The target was imidazole glycerol phosphate synthase subunit HisH from Leptospiraceae.

Target sequence: MLVGIVNYGAGNLYSIMGALEYLKIPYELVSSQERLSSCSHIILPGVGSFRKAMEKLHELNFYDPIIHCTRELNIPILGICLGMQLLCTSSDEDGFTKGLNLIGGHFALFDSSRRKVPHVGFDSAVPDSGSVLFKEIAEEVDFYFVHSYRLLETDSDTKYAYSVHDGERFISAFEKKNIFGTQFHPELSQGNGLKLLGNFVQLTTVNG

Starting nanobody, numbered sequentially along the chain: EVQLVESGGGLVQAGGSLRLSCVASGITVEGKTMAWYRQPPGNERDWVATILPGSTKYADSVKGRFTVSRDNAKNTLYLQMNSLEPEDTATYYCWDFSYTIWGQGTLVTVSS

Backbone model:
């Protein structure tokens, strides 16, 4: 087992590394895309601009290797915060930009006329029954959020969790085959975030 | 400069066999992750097979019929295609994981 954390110059890498070390999970910071195919699991981190992150994934030649590892080799991937967004079809952040398109969905800004933007702080997530990520995690448990863009809809064959911010329901996590994402930061969400990361790492490749 | 050159395509009868070659220059094929893809007429490019340092993986549609291999001495990747079906008609491309480069492709036509 080896968890590859994609290092493209963005994301809360030290907190993710600390969480994996606490869980005693072997990991590598992957700065060379060649190493991705040797990982049993991939974590795609990220904070900041969707457009700049996608530019970095292309510039550092991570775009096609990530798609190959996840879509063709069925290596489990977890996108965290911006990383969740990058796995999807597109975002409006800093102008319309296409993502990795591994799962359907478009990210748009919260309606700031009716709610505080960004969404910051601990808030609950309510998963679909049979969730892999939320296995043995009680409902109404809080996770740490810090984001301005959110997902309202995804592919019909996808399990997801939802959260509510100032009256607006949005998708805060998803699961489709080997593709997982959380809008919240499990690495900053204490014991329940650690449990969620542990649940992700217990997965094997879908075809393996 | 890294280059991949595919060859061995052609017309073949359904049920037949064909071996494609991908000659690499500027990189060695030994120990590398490399793949075959194909693009059927009027369709998107589909994954066929991947060779990793210690294993191989195949798309469900070709599993048991196609075999990917390499000859390190000739710096060449192969795709052995057996029991060909008309649905296998496509332009076949060699792809390198590290540099994410494609060859020019070789056309395979399987007649019924």
């Amino acid at each position: 087992m080896l968890v590859g954390i994609v290092n493209y110059g963005a994301g809360n890498l030290y907190s993710i590394m600390g969480a994996l070390e606490y869980l005693k999970i072997p990991y590598e910071l992957v700065s060379s895309q060649e190493r991705l195919s040797s990982c049993s699991h991939i974590i795609l981190p990220g904070v900041g601009s969707f457009r700049k992150a996608m530019e970095k994934l292309h510039e550092l030649n991570f775009y096609d290797p990530i798609i190959h590892c996840t879509r063709e080799l069925n290596i489990p991937i977890l996108g965290i915060c911006l990383g969740m967004q990058l796995l999807c079809t597109s975002s409006d952040e800093d102008g319309f930009t296409k993502g990795l398109n591994l799962i359907g969905g478009h990210f748009a800004l919260f309606d700031s006329s009716r709610r505080k933007v960004p969404h910051v702080g601990f808030d609950s997530a309510v998963p679909d029954s049979g969730s892999v990520l939320f296995k043995e995690i009680a409902e109404e448990v809080d996770f740490y959020f810090v984001h301005s863009y959110r997902l309202l809809e995804t592919d019909s064959d996808t399990k997801y969790a939802y959260s509510v911010h100032d009256g607006e329901r949005f998708i805060s996590a998803f699961e489709k085959k080997n593709i997982f994402g959380t809008q919240f930061h499990p690495e900053l969400s204490q014991g329940n975030g650690l449990k969620l990361l542990g649940n992700f790492v217990q997965l094997t490749t879908v075809n393996g | 400069e890294v280059q991949l050159v595919e060859s061995g395509g052609g017309l073949v009868q359904a049920g037949g066999s064909l071996r494609l070659s991908c000659v690499a220059s500027g990189i060695t094929v030994e120990g590398k992750t490399m793949a075959w893809y194909r693009q059927p007429p009027g369709n998107e490019r589909d994954w066929v097979a991947t060779i990793l340092p210690g294993s191989t993986k195949y798309a469900d549609s070709v599993k048991g019929r196609f075999t990917v291999s390499r000859d390190n001495a000739k710096n060449t990747l192969y795709l052995q295609m057996n029991s060909l079906e008309p649905e296998d008609t496509a332009t076949y491309y060699c792809w390198d994981f590290s540099y994410t480069i494609w060859g020019q492709g070789t056309l395979v036509t399987v007649s019924s």

All structures and binding effects described here were computed predictions, not measurements.

The first variant carried T50S+F97H+Y99S. The predicted outcome was a large loss of affinity. In the starting binder, F97 of CDR3 had rested against target Q33, E34, S37, P65, H68 and C69, T50 of CDR2 had hydrogen-bonded to target H68, and Y99 had only grazed the surface. The variant could not be placed reliably. A polar histidine may have suited the partly nonpolar site poorly, although the swaps were not separated.

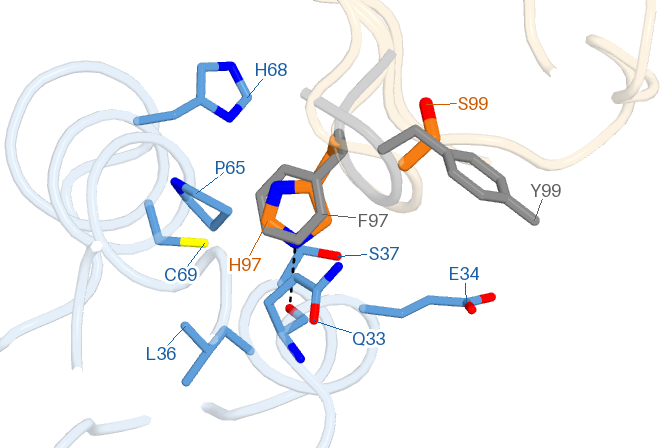
F97H and Y99S near target Q33, P65 and H68, with old side chains gray, new ones orange and target residues blue. Throughout, dashed lines are the polar contacts of just the one model drawn; the text counts only contacts that most of the models share.

Next came S98A+Y99T, which was predicted to improve binding. In CDR3, A98 gave up the serine's hydrogen bonds to target E34 and N61, but still lay against E34 and kept a backbone bond to target Q33. T99 remained peripheral. Binder K32 gained contact with target E34, while binder T100 lost contact with target D64. These changes did not clearly explain the gain. Both swaps were carried forward.

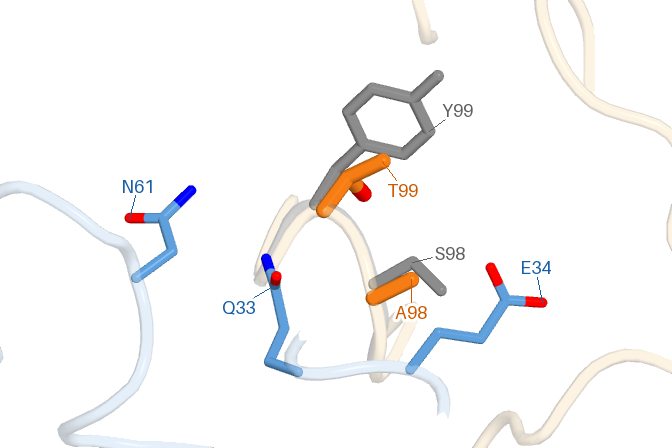
S98A and Y99T beside target Q33, E34 and N61.

Judged against the running best, T50S+F97Y+T99M conferred greatly diminished predicted binding. No dependable pose emerged. Serine lacked the methyl group of T50, which had touched target L73, and tyrosine added a hydroxyl to an already closely surrounded ring. Either seemed a likelier cause than replacing the peripheral T99.

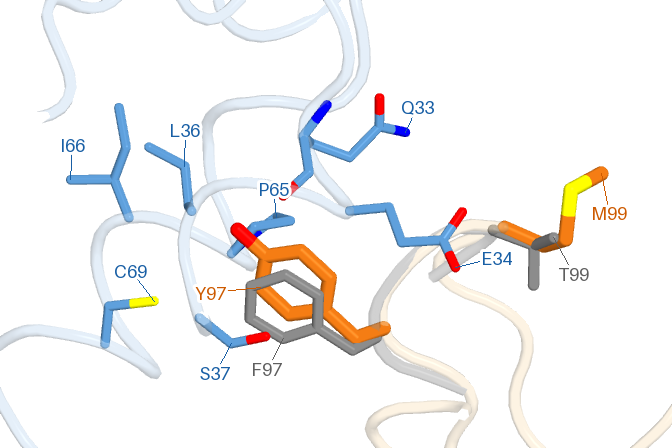
F97Y and T99M superimposed on the earlier pose, near target L36, P65 and C69.

Modelled binding after T33Y+F97W+A98S was far worse than that of the running best. T33 of CDR1 had hydrogen-bonded to target S37, which binder F97 also touched. Enlarging both side chains plausibly crowded this patch, but the new contacts were too uncertain to confirm it.

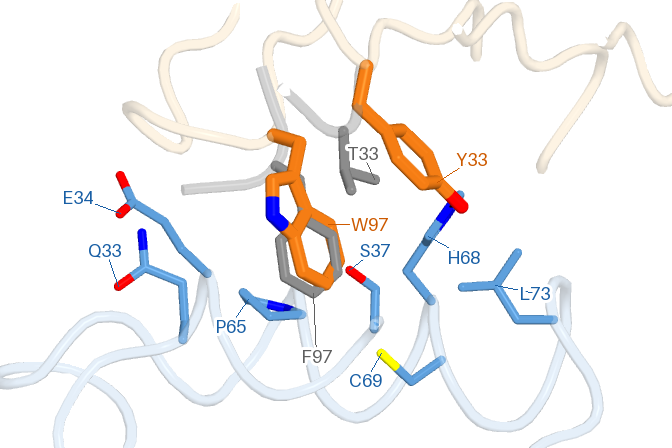
F97W and T33Y with target S37, P65 and H68.

For K57M+T100Y, the prediction was a steep loss of affinity. K57 of CDR2 had lain against target L73, and T100 of CDR3 against target N61 and P65. Methionine could in principle have preserved the nonpolar contact, casting suspicion on the bulky tyrosine, though no convincing pose was available to test this.

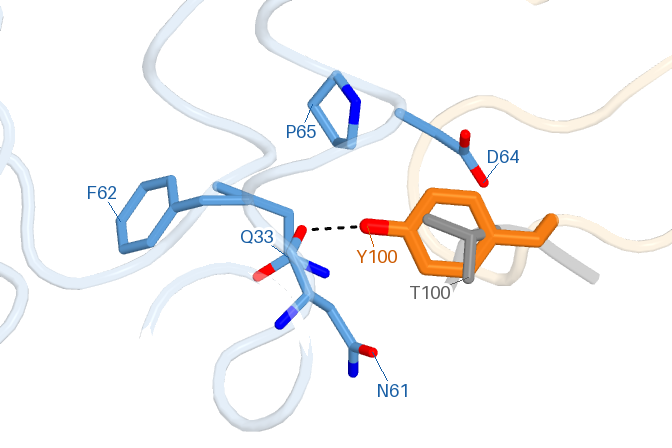
T100Y beside target N61, D64 and P65.

The combination T50R+F97L+T100N was expected to worsen binding severely. It put a long, charged side chain where T50 had bonded to target H68, removed the central aromatic ring, and set a more polar residue beside target P65. Any of these might have explained why the binder found no settled position.

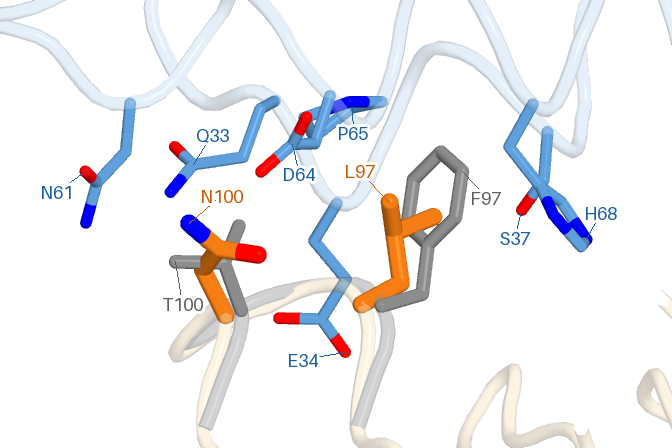
F97L and T100N overlaid on the earlier pose, near target N61, P65 and H68.

Relative to the running best, G54K+K57R+T99R conferred improved predicted binding. R57 kept the contact with target L73 and added a hydrogen bond to its backbone. Whereas T99 had only brushed target N61, R99 formed a salt bridge with target E34. Arginine's reach and charged, hydrogen-donating tip probably suited both sites, although neither swap was tested alone. Binder position 54 made no persistent contact before or after. Binder T33 also gained a backbone hydrogen bond to target E34, while binder A98 lost its own to target Q33. All three swaps entered the running best.

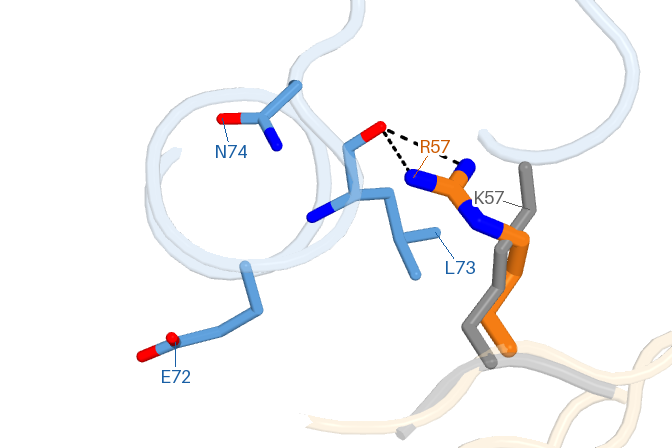
K57R with target E72, L73 and N74.

After T50I+F97Y, computed binding fell far below that of the running best. Isoleucine could not reproduce the threonine's side-chain hydrogen bond to target H68, and the tyrosine hydroxyl may have been hard to accommodate. Without a trustworthy pose, both explanations remained tentative.

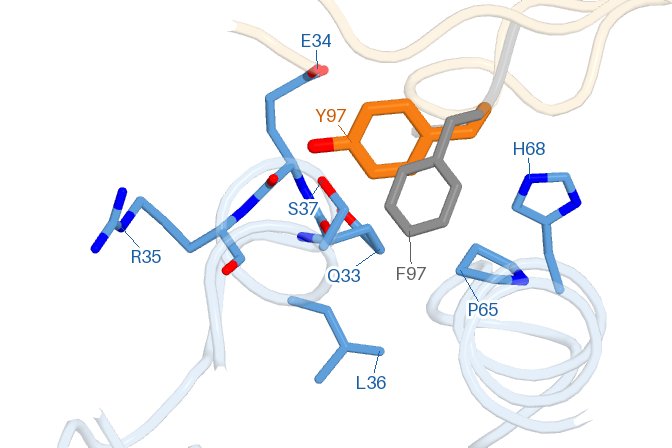
F97Y superimposed on the earlier pose, among target Q33, L36, S37 and P65.

The following variant carried L52D+A98R+R99Y. Its predicted outcome was a large drop in affinity. The swaps removed the arginine paired with target E34, enlarged the alanine lying against target Q33 and E34, and put a charge where L52 of CDR2 had met target S37. The complex was poorly defined, and an arginine one position earlier apparently did not compensate.

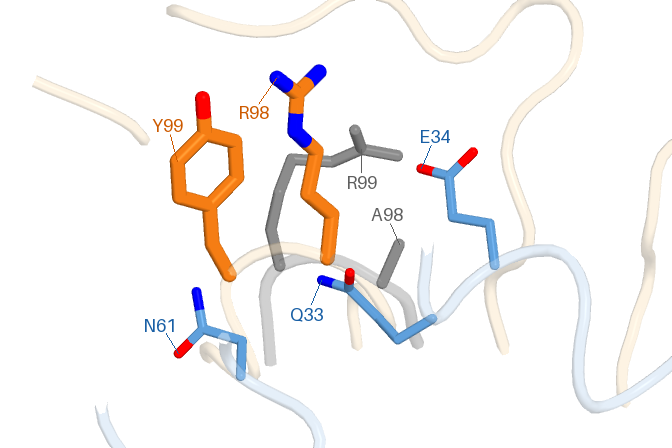
A98R and R99Y beside target Q33, E34 and N61.

Then came L52I+F97Y, which was predicted to weaken binding greatly. I52 still touched target S37. Y97 kept most of the phenylalanine's contacts and hydrogen-bonded to the backbone of target Q33, but no longer met target L36. Binder W47 also lost contact with target H68, and binder T100 with target P65. The added hydrogen bond seemingly failed to repay the looser packing, though isoleucine's different branching may also have contributed.

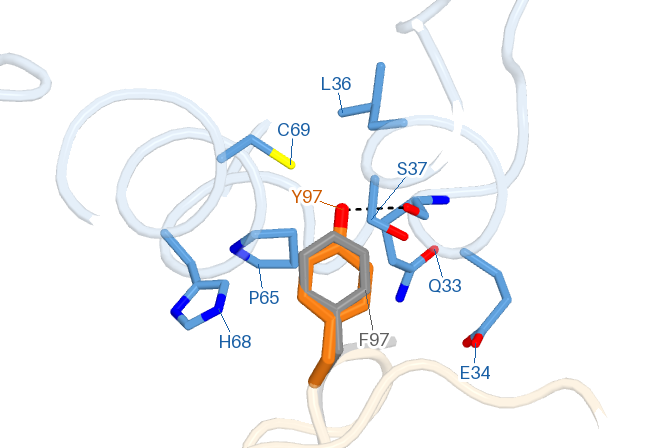
F97Y among target Q33, L36, P65 and H68.

Compared with the running best, G31A+T50L gave much weaker modelled binding. The binder adopted a different pose. In CDR1, G31 had grazed target E34, whereas A31 grazed target D155 and S156; L50 lay against target H106 instead of H68 and L73. Losing the threonine's hydrogen bond while adding bulk may have disfavored the original site.

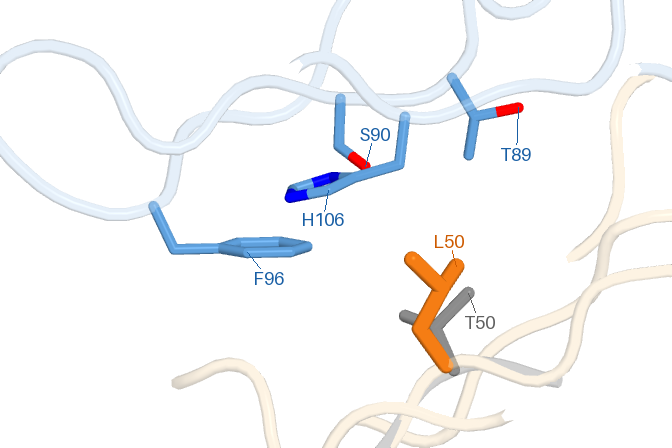
T50L near target T89, F96 and H106, with the old binder overlaid on the new pose.

Predicted binding after R57P+F97L was far poorer than that of the running best. P57 lost the hydrogen bond to target L73 and scarcely reached that residue. L97 retained only target Q33 and P65 as packing partners, and binder L52 lost contact with target S37. Leucine appeared unable to fill the space covered by the flat ring, although proline could have shared the blame.

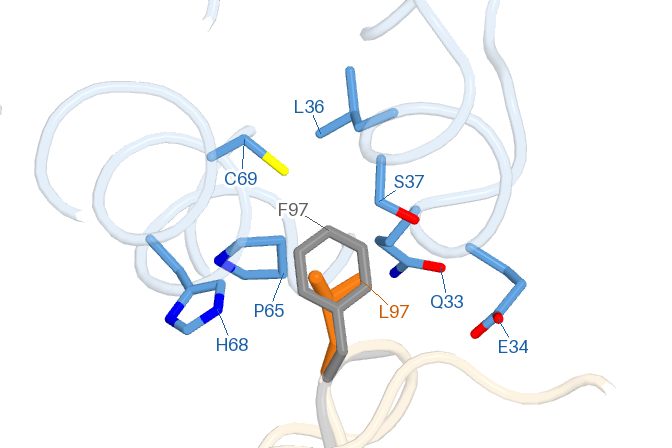
F97L among target Q33, S37, P65 and C69.

With K32Y+L52Y+F97L, the computed result was a major loss of affinity. K32 of CDR1 had lain against the acidic target E34, and binder L52 against target S37. No reliable arrangement was found, perhaps because the variant lost both a complementary charge and the central ring while adding bulk nearby.

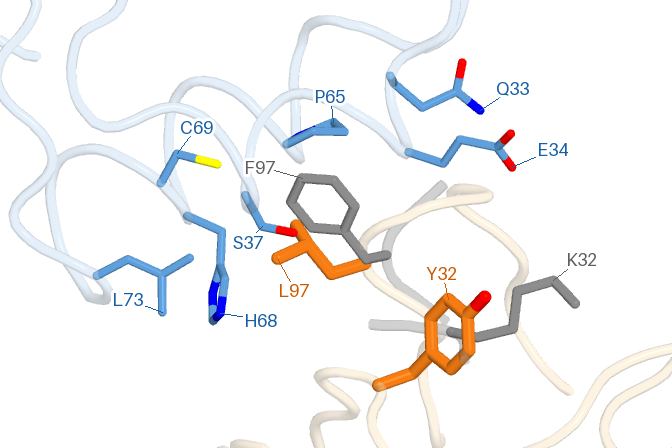
F97L and K32Y with target E34, S37 and H68.

Another variant, L52N+R57M+T100F, was expected to impair binding sharply. Methionine could not donate the arginine's hydrogen bond to target L73, asparagine replaced a nonpolar surface against target S37, and phenylalanine may have crowded target D64 and P65. Its own contacts remained unresolved.

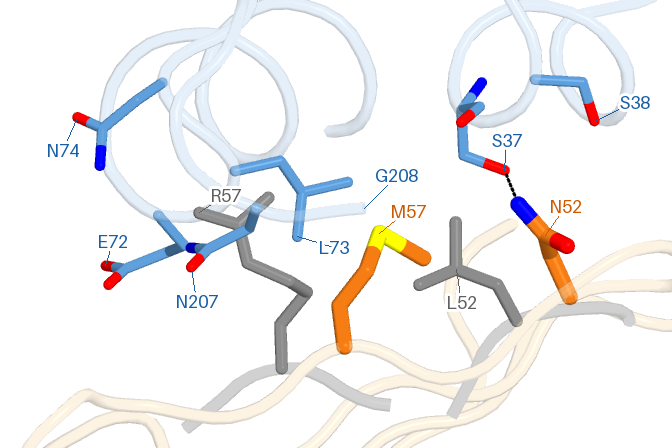
R57M and L52N near target S37, E72 and L73.

Set against the running best, T33R+A98S+T100N conferred far lower predicted affinity. T33 had hydrogen-bonded to both target E34 and S37, a close fit that arginine was probably too long to preserve. The pose was uncertain, and effects of the accompanying CDR3 swaps could not be excluded.

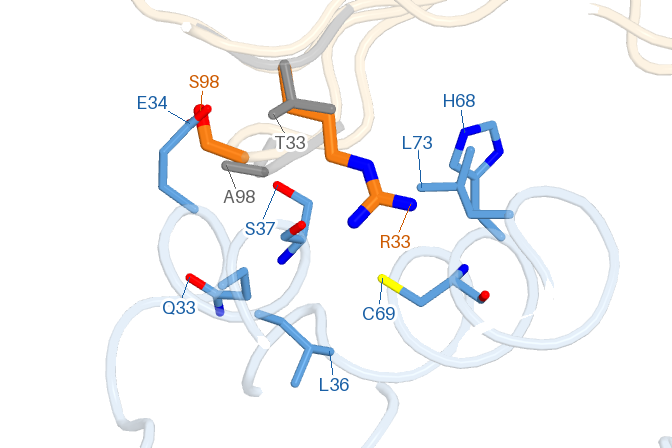
T33R and A98S superimposed on the earlier pose, near target Q33, E34 and S37.

Expected binding after T50V+L52F+T100D was much worse than that of the running best. Valine kept threonine's shape but lacked its hydroxyl for target H68, phenylalanine added bulk near target S37, and aspartate risked repulsion from target D64. No credible pose distinguished these possibilities.

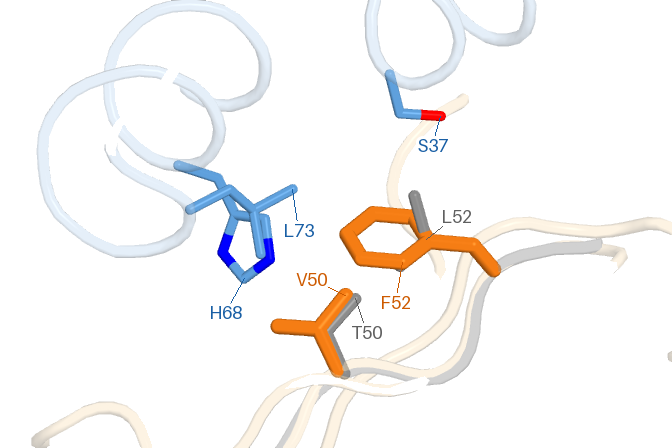
L52F and T50V overlaid on the earlier pose, beside target S37, H68 and L73.

The best design overall carried G54K+K57R+S98A+Y99R. It was predicted to bind far better than the start, through a confidently modelled interface.

Final sequence: EVQLVESGGGLVQAGGSLRLSCVASGITVEGKTMAWYRQPPGNERDWVATILPKSTRYADSVKGRFTVSRDNAKNTLYLQMNSLEPEDTATYYCWDFARTIWGQGTLVTVSS

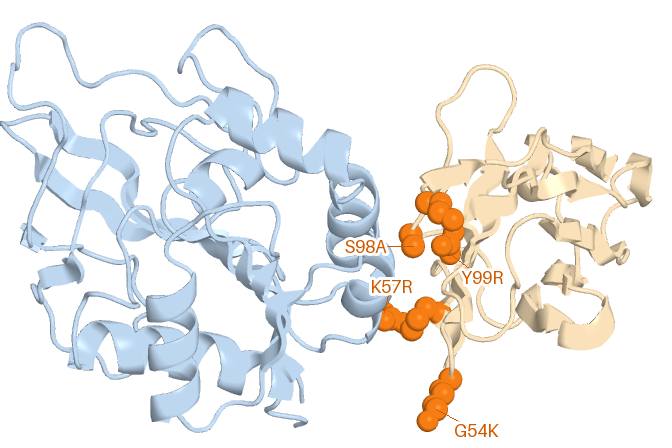
The final complex, with the target pale blue, the binder pale orange and side chains differing from the start as orange spheres.

On this largely helical site, the predictions favored a central phenylalanine at binder position 97, seated among target L36, S37, P65, H68 and C69. Around it they favored small hydrogen-bonding threonines at binder positions 33 and 50, facing target S37 and H68 respectively, with the binder's unvaried aromatics Y37, W47 and W95 also meeting H68. Leucine at 52 and compact residues at 98 and 100 completed the binder's packing. At the edges, the favored design used arginines at 57 and 99 to reach the target's L73 backbone and E34 carboxylate. The predictions disfavored every variant that replaced binder T33, T50, L52, F97 or T100, even conservatively. Because those swaps always came in combination, they argued for preserving this core as a whole, without showing each member to be indispensable.